# Reading a nanobody interface through its replacements

The target is a Sel1 repeat family protein from Campylobacter concisus.

Target sequence: MALANFIQEELGDEVQSFAINNTLCNKKYAPGCYNVGWMIERTGGDIGEMMEYYERSCKLGYVGGCARAAWLYEGNFNENRYEQVKKDAKKAKQMRKKACELGDKQSC

Starting nanobody, numbered sequentially along the chain: QVQLQESGGGLVQAGGSLRLSCAASRSGLRIYDANWYRQPPGMQRELVATITYRGNTNYADSVKGRFTISRDRARNTVYLQMNSLKPEDTGVYYCNADAFDADTGFFNFYWGQGTQVTVSS

Modelled complex:
Amino acid sequence: MALANFIQEELGDEVQSFAINNTLCNKKYAPGCYNVGWMIERTGGDIGEMMEYYERSCKLGYVGGCARAAWLYEGNFNENRYEQVKKDAKKAKQMRKKACELGDKQSC
Amino acid sequence: QVQLQESGGGLVQAGGSLRLSCAASRSGLRIYDANWYRQPPGMQRELVATITYRGNTNYADSVKGRFTISRDRARNTVYLQMNSLKPEDTGVYYCNADAFDADTGFFNFYWGQGTQVTVSS
Repeated sequence: MALANFIQEELGDEVQSFAINNTLCNKKYAPGCYNVGWMIERTGGDIGEMMEYYERSCKLGYVGGCARAAWLYEGNFNENRYEQVKKDAKKAKQMRKKACELGDKQSC
Repeated sequence: QVQLQESGGGLVQAGGSLRLSCAASRSGLRIYDANWYRQPPGMQRELVATITYRGNTNYADSVKGRFTISRDRARNTVYLQMNSLKPEDTGVYYCNADAFDADTGFFNFYWGQGTQVTVSS
């Protein structure tokens, strides 16, 4: 009960909706891919998988996925978990360029 | 439209203090991880401070000991307390956050419009 409440407060209902969002992602609905990436990040899942979902959301046109992937590749004061995303200035710049093209003026 | 709103900027003397606020523009948007950036005049935007949903914080070396990022979950607001301000702290300060939109059921990465901070000598 206490652990379930903690997970629910940290993730809201996202844990219960993982299957739904993954289905949406597999059907090319970009925000579903972003939600899956977010759930992997928050539950301590595989970093490579997390990045794949964020980048997939970006490729599908979701500006948030581009911005989040860029932020992670920039190495911005990352906690221990984010240190496993190797800083990659070239990928970060590519993701920021895509975000800019998708309407995120702050990434230009 | 703008989903995050910064406030609290202004003109202040060196050595003074300001407190910046970043709030969601509507109740359906829940802030999770948040960042403060600044863009000094004629320079590139730089990351100043981060706070995770669990409350873990990190700071740029140039502001450690002077700036404190914090959050109020009940008000859905993130703050940047800036003490011992210097002229080199002058710039536009931007809030940036990963947030959950209860109306759509999806997370997204949002920016505010920025608030000007000017520190005079």

Every structure here is a computer model, and every effect on binding is predicted from those models rather than measured.

## Isoleucine in place of Tyr53, tyrosine in place of Asp98, histidine in place of Gly105, methionine in place of Phe106

In the binder's CDR2, Tyr53 grazes target Arg42. In CDR3, Asp98 hydrogen-bonds to target Tyr34, Gly105's backbone bonds to target Asn35, and Phe106 nestles among target Leu24, Tyr29, Pro31, Gly32 and Asn35. What do these replacements do to affinity?

Prediction: They lower it sharply, so the starting design remains the incumbent. No reliable pose emerges, and no single replacement can be blamed.

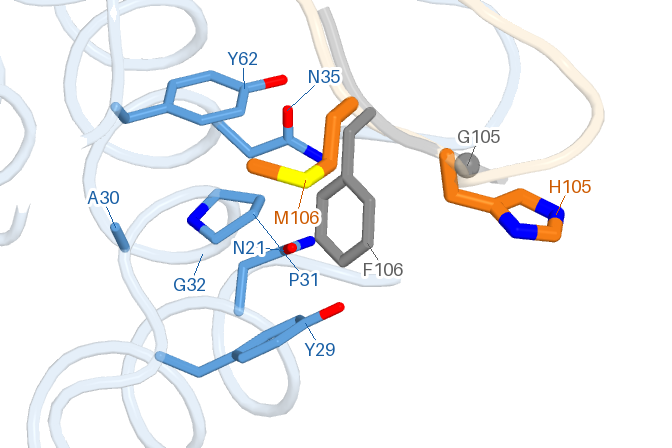
Met106 and His105, overlaid on the earlier pose near target Tyr29, Pro31 and Asn35, with old side chains gray, new ones orange and target residues blue. Only one of the repeated predictions is pictured each time, with dashes for its possible hydrogen bonds; the text follows the consensus of the predictions, so the two can differ.

## Glutamine in place of Asn108, tryptophan in place of Phe109

In CDR3, Asn108 hydrogen-bonds to target Tyr62 and the Gly64 backbone, while Phe109 lies against target Gly64, Ala67, Arg68 and Trp71. Does binding rise?

Prediction: Yes, it rises, and this variant becomes the incumbent. Gln108 keeps the Gly64 bond. Trp109 packs and hydrogen-bonds with target Tyr34, though binder Tyr37 loses its bond to target Trp71. The larger ring, with its hydrogen-bond donor, may help, but neither replacement is tested alone.

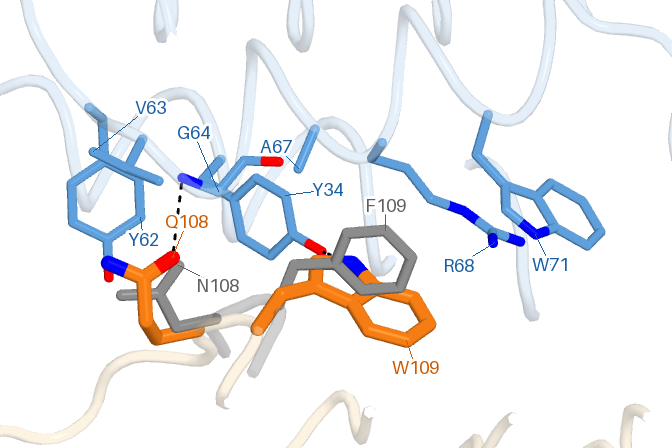
Trp109 and Gln108 beside target Tyr34, Tyr62, Gly64 and Arg68.

## Tyrosine in place of Phe100, serine in place of Phe106

Phe100, in CDR3, rests on target Glu14 and Val15, and Phe106 covers the patch around target Pro31. True or false: this variant would outperform the incumbent.

Prediction: False, it would fall far short, with no trustworthy pose. Serine is probably too small and polar to cover that patch.

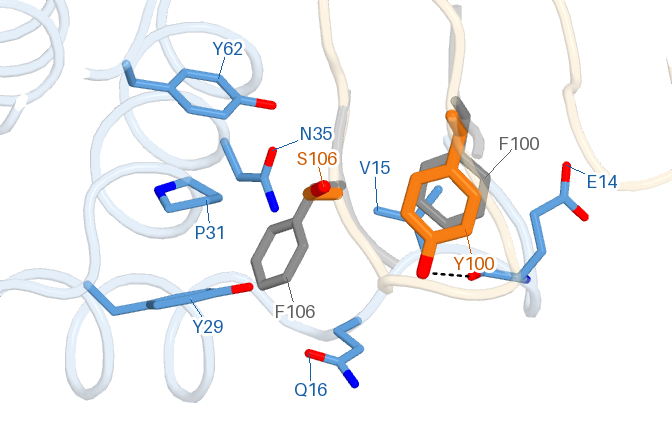
Ser106 and Tyr100 with target Glu14, Val15, Tyr29 and Pro31.

## Serine in place of Arg30 and Tyr53, lysine in place of Arg54, glutamate in place of Phe107

Arg30, in CDR1, brushes target Glu14, Tyr53 has no lasting partner, and Arg54 bonds to the target's Arg42 backbone. CDR3's Phe107 packs against target Val15, Tyr34 and Trp38, its backbone bonding to Asn35 and Tyr62. Is the interaction likely to be reinforced?

Prediction: No, likely badly undermined. The binder's placement becomes uncertain, perhaps because glutamate brings charge onto an aromatic surface.

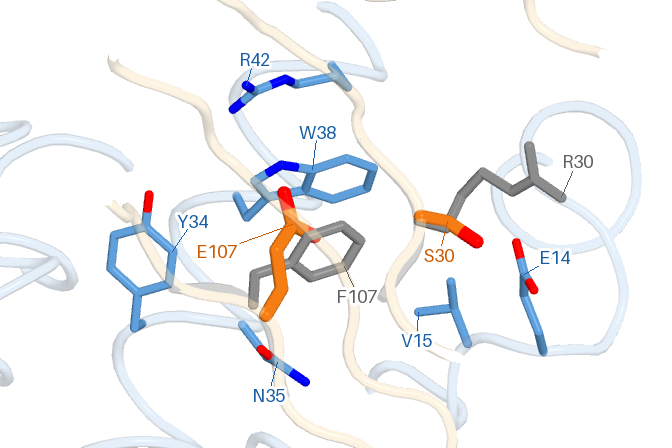
Glu107 and Ser30, overlaid on the earlier pose near target Glu14, Tyr34 and Trp38.

## Histidine in place of Thr52

Thr52, in CDR2, just reaches target Glu79. What happens to affinity?

Prediction: It stays about the same, and the incumbent stands. His52 only skims target Tyr82, apparently trading one marginal contact for another. Binder Arg30 gains a salt bridge to target Glu14, without evident benefit.

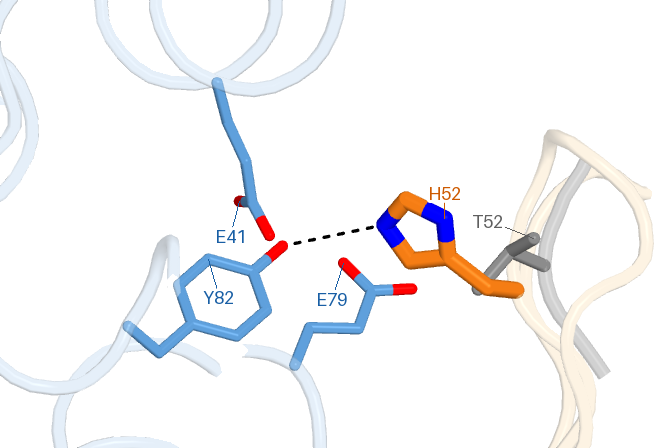
His52 near target Glu41, Glu79 and Tyr82.

## Threonine in place of Asn35

The binder's own Asn35, in CDR1, lightly touches target Trp71. Determine whether binding rises.

Prediction: No, it falls. Yet Thr35 hydrogen-bonds to Trp71, and binder Arg54 gains a salt bridge to target Glu79. The contacts do not explain the loss.

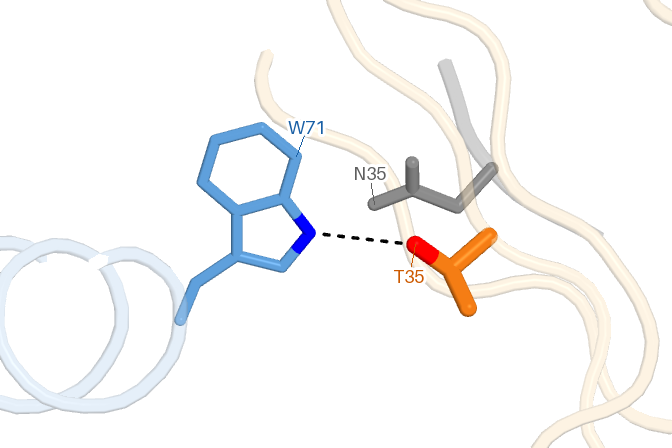
Thr35 beside target Trp71.

## Phenylalanine in place of Tyr32, serine in place of Asp33, tyrosine in place of Asn58, valine in place of Phe106

In CDR1, Tyr32 bonds to target Glu14 and leans on Trp38, while Asp33 forms salt bridges with target Arg42 and Arg68. CDR2's Asn58 bonds to target Asn78, and Phe106 occupies its patch. True or false: this variant would beat the incumbent.

Prediction: False, it would do much worse, without a dependable pose. Removing a hydroxyl, a charge and a ring together plausibly costs too much.

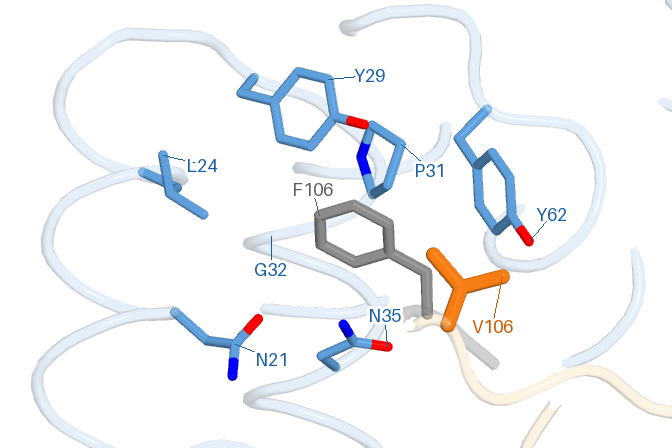
Val106 among target Leu24, Tyr29, Pro31 and Asn35.

## Arginine in place of Tyr32, glycine in place of Arg54, asparagine in place of Phe106, tyrosine in place of Phe107

Tyr32 and Phe107 share target Trp38, Arg54 holds the target's Arg42 backbone, and Phe106 sits on target Pro31. Is the interaction likely to strengthen?

Prediction: No, it likely weakens greatly. The binder docks differently: Arg32 and Tyr107 engage target Glu9, Gly54 loses touch, and Asn106 moves to target Tyr62. The new polar contacts seem a poor exchange for aromatic packing.

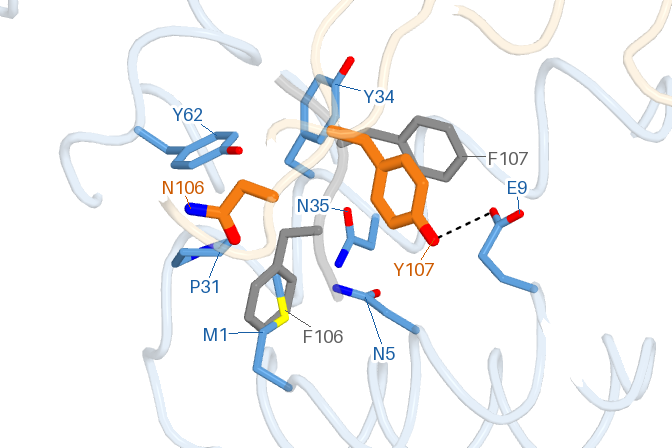
Tyr107 and Asn106 with target Asn5, Glu9 and Tyr62.

## Histidine in place of Phe106, tryptophan in place of Phe107

These neighbors cover the target's Pro31 patch and its Tyr34 and Trp38 rings, respectively. What do different aromatics do to affinity?

Prediction: They lower it steeply, leaving no convincing pose. Aromaticity alone seems insufficient, since histidine is more polar and tryptophan bulkier.

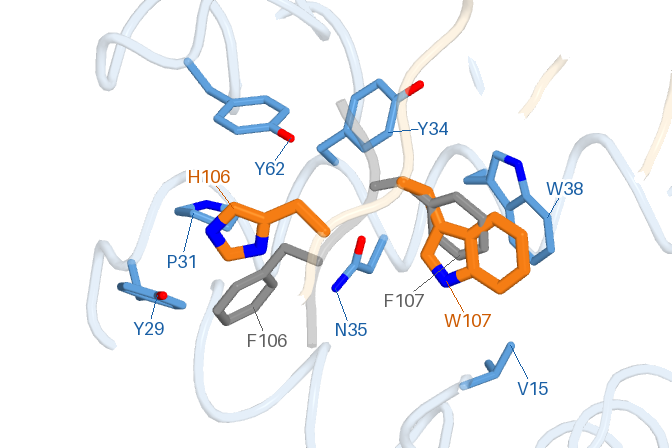
Trp107 and His106 near target Pro31, Tyr34 and Trp38.

## Lysine in place of Gly105, tyrosine in place of Gln108

Gly105 bonds through its backbone to target Asn35. Gln108 lies on target Tyr62 and bonds to the Gly64 backbone. Does binding rise?

Prediction: No, it falls a long way. Lys105 keeps its backbone bond and reaches target Gln16, but Tyr108 gives up the Gly64 bond, and binder Trp109 leaves target Tyr34. The added bulk may unsettle the loop.

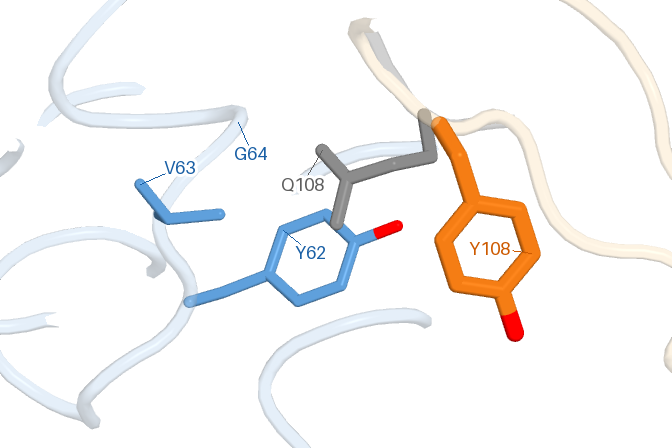
Tyr108 beside target Tyr62, Val63 and Gly64.

## Lysine in place of Phe107

Phe107 presses on target Val15, Tyr34 and Trp38. True or false: this variant would outperform the incumbent.

Prediction: False, it would trail far behind, with no secure placement. This lone replacement shows that position 107 matters, probably because a flexible, charged chain cannot reproduce the ring's packing.

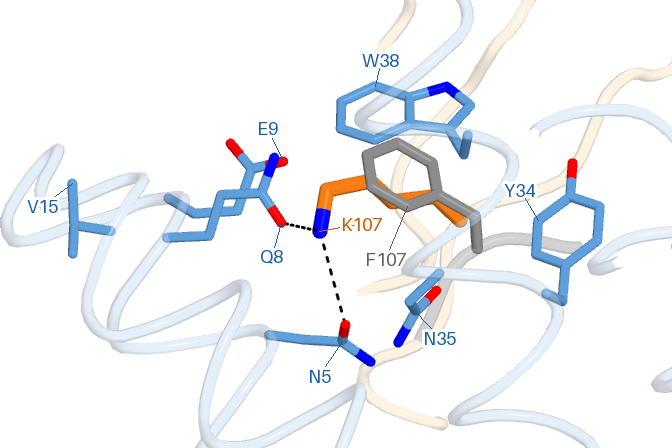
Lys107 with target Val15, Tyr34 and Trp38.

## Phenylalanine in place of Tyr32 and Trp109, glycine in place of Arg54, tyrosine in place of Phe100

Tyr32 and Phe100 meet target Glu14, Arg54 bonds to the target's Arg42 backbone, and Trp109 bonds to target Tyr34. Is the interaction likely to be reinforced?

Prediction: No, likely severely undermined. Tyr100 bonds to the target's Glu14 backbone and binder Tyr37 regains target Trp71, but positions 32, 54 and 109 all lose hydrogen bonds, which may outweigh those gains.

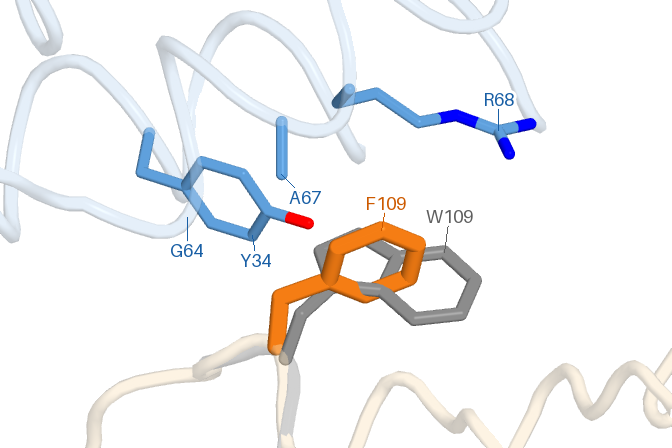
Phe109 near target Tyr34, Gly64, Ala67 and Arg68.

## Tyrosine in place of Asp33 and Phe106, alanine in place of Gly105, leucine in place of Phe107

Asp33 pairs with target Arg42 and Arg68, while binder residues 105 to 107 all contact target Asn35. What happens to affinity?

Prediction: It drops substantially, and the pose shifts. Tyr106 keeps most of its patch, but Tyr33 cannot form salt bridges, Ala105 and Leu107 lose their Asn35 bonds, and Leu107 leaves target Tyr34. A loosened CDR3 may be responsible.

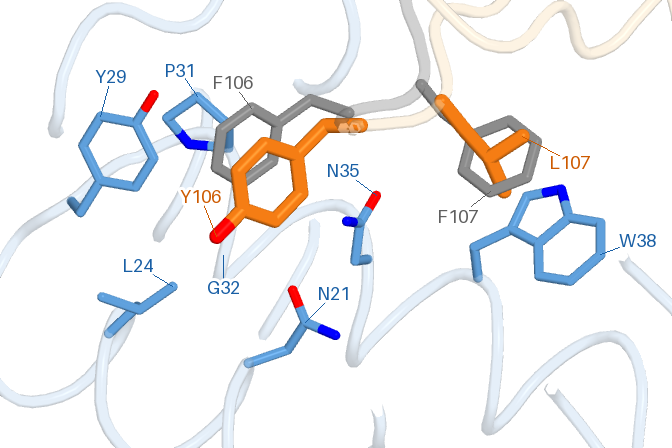
Tyr106 and Leu107 with target Tyr29, Pro31, Asn35 and Trp38.

## Leucine in place of Thr52

Thr52 makes only glancing contact with target Glu79. Determine whether binding rises.

Prediction: Yes, it rises, giving a new incumbent. Leu52 packs against target Phe77 and Tyr82, and binder Asn56 also reaches Phe77. A nonpolar side chain probably suits these rings better than polar threonine or histidine.

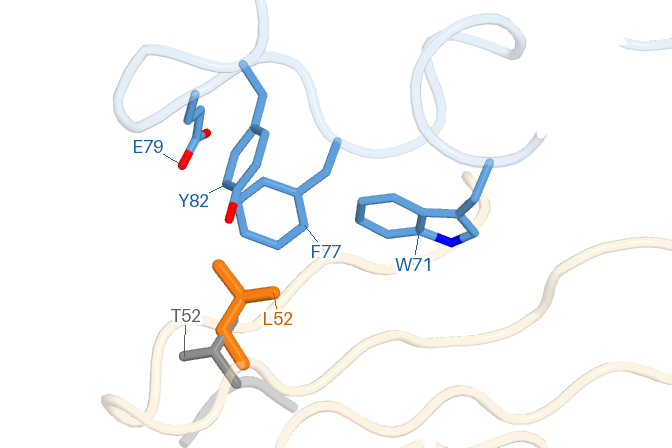
Leu52 beside target Phe77, Glu79 and Tyr82.

## Isoleucine in place of Gly28, phenylalanine in place of Ile31, arginine in place of Tyr53, serine in place of Asn56

Gly28 and Ile31, in CDR1, make no persistent contact. In CDR2, Tyr53 grazes target Glu10 and Asn56 rests on target Phe77. True or false: this variant would beat the incumbent.

Prediction: False, it would do far worse, with no credible pose. So little contact is at stake that altered loop shape is a possible cause.

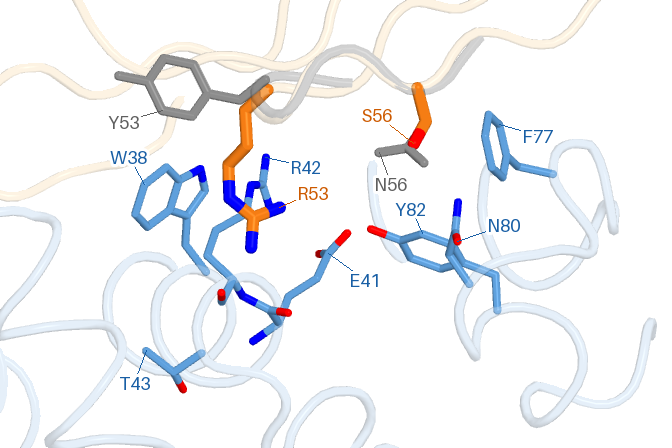
Arg53 and Ser56, overlaid on the earlier pose near target Trp38, Arg42 and Phe77.

## Phenylalanine in place of Tyr32 and Tyr53, glutamate in place of Asp33, methionine in place of Phe107

Tyr32 and Phe107 lean on target Trp38, Asp33 pairs with target Arg42 and Arg68, and Tyr53 skims target Glu10. Is the interaction likely to strengthen?

Prediction: No, it likely weakens markedly. Phe32, Glu33 and Met107 preserve their predecessors' contacts, and Phe53 adds packing around target Phe6 and Trp38. The contacts offer little explanation, though methionine may fit less snugly than a ring.

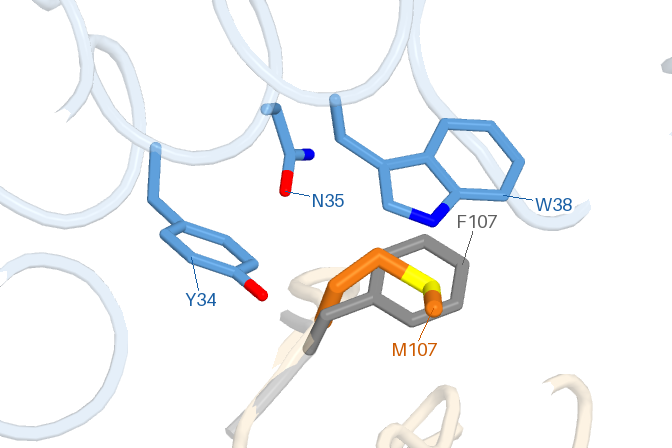
Met107 against target Tyr34, Asn35 and Trp38.

## Lysine in place of Leu52, leucine in place of Gly105

Leu52 sits on target Phe77 and Tyr82, and Gly105's backbone bonds to target Asn35. What do these replacements do to affinity?

Prediction: They lower it greatly. Leu105 keeps the bond. Lys52 hydrogen-bonds to Tyr82 but leaves Phe77 and approaches target Arg68, which loses its salt bridge to binder Asp33. Repulsion between positive charges probably contributes.

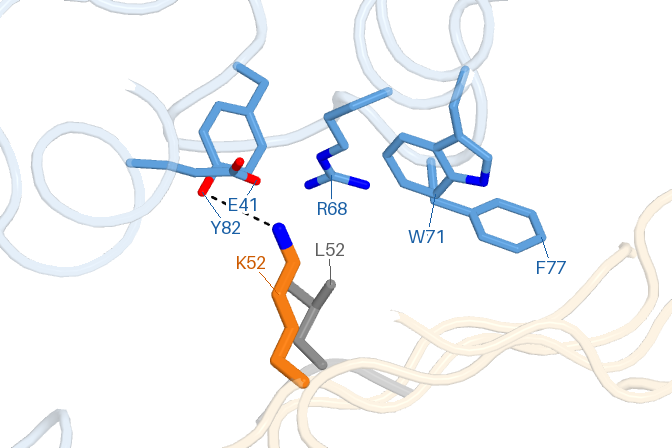
Lys52 near target Arg68, Phe77 and Tyr82.

## Serine in place of Phe106, leucine in place of Phe107

Phe106 covers target Leu24, Tyr29, Pro31 and Gly32, and Phe107 meets target Tyr34 and Trp38. Does binding rise?

Prediction: No, it plunges, and the pose is unresolved. Losing both rings presumably strips CDR3 of its main nonpolar anchor.

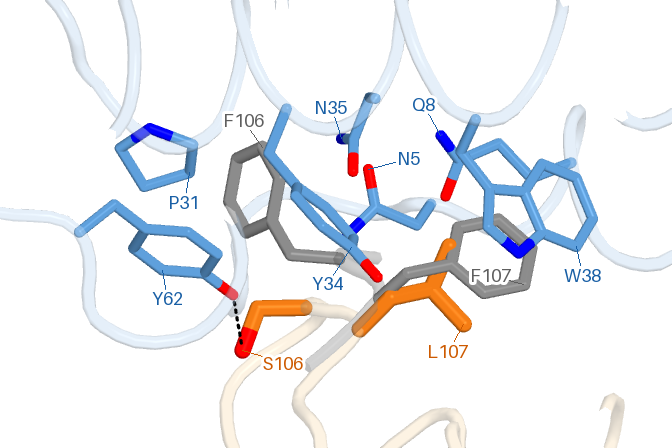
Leu107 and Ser106 with target Pro31, Tyr34 and Trp38.

## Serine in place of Asn56, isoleucine in place of Ala99, threonine in place of Gln108, phenylalanine in place of Trp109

Asn56 touches target Phe77, while CDR3's Ala99 has no steady partner. Gln108 meets target Tyr62 and Gly64, and Trp109 lies on target Gly64, Ala67 and Arg68. True or false: this variant would outperform the incumbent.

Prediction: True, it would, and it becomes the incumbent. Ser56 and Ile99 make no lasting contact, Thr108 retains Tyr62, and Phe109 reaches target Trp71. The pose shifts, bringing binder Arg30 into a salt bridge with target Glu10 and binder Tyr32 onto target Phe6. That repositioning may explain the gain, but no single replacement can claim it.

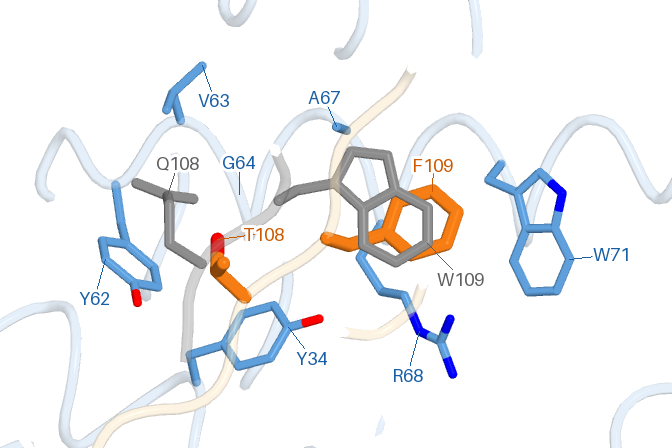
Phe109 and Thr108 beside target Tyr62, Ala67, Arg68 and Trp71.

## What the target wants

The best design carries Leu52, Ser56, Ile99 and Thr108, with position 109 back to phenylalanine. It is predicted to bind far better than the start, through a confidently modelled interface.

Final sequence: QVQLQESGGGLVQAGGSLRLSCAASRSGLRIYDANWYRQPPGMQRELVATILYRGSTNYADSVKGRFTISRDRARNTVYLQMNSLKPEDTGVYYCNADIFDADTGFFTFYWGQGTQVTVSS

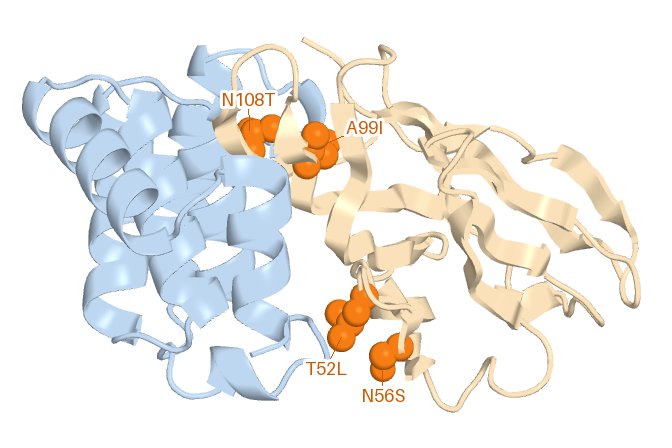
The final complex, with the target pale blue, the binder pale orange and side chains that differ from the start as orange spheres.

The predictions favor a CDR3 anchored by Phe106 on the target's Pro31 patch and Phe107 against target Tyr34 and Trp38, with the backbones of Gly105 and Phe107 bonded to target Asn35. Every variant altering these three binder positions fares far worse, although only Phe107 is replaced alone. Position 109 accepts phenylalanine or tryptophan against target Ala67 and Arg68, and position 108 accepts modest polar side chains beside target Tyr62.

Around this core, the final model pairs opposite charges: binder Arg30 with target Glu9 and Glu10, and binder Asp33 and Asp98 with target Arg42. Binder Tyr32 packs against target Phe6, and framework Tyr37 and Leu47 meet target Trp71 and Phe77, respectively. Leucine is favored at binder position 52, though its packing does not persist in the final pose.

The predictions argue against charge at binder position 107, threonine at 35 and, less certainly, small or polar residues at 106, side chains at 105 and lysine at 52. They favor preserving the aromatic core over collecting extra contacts elsewhere.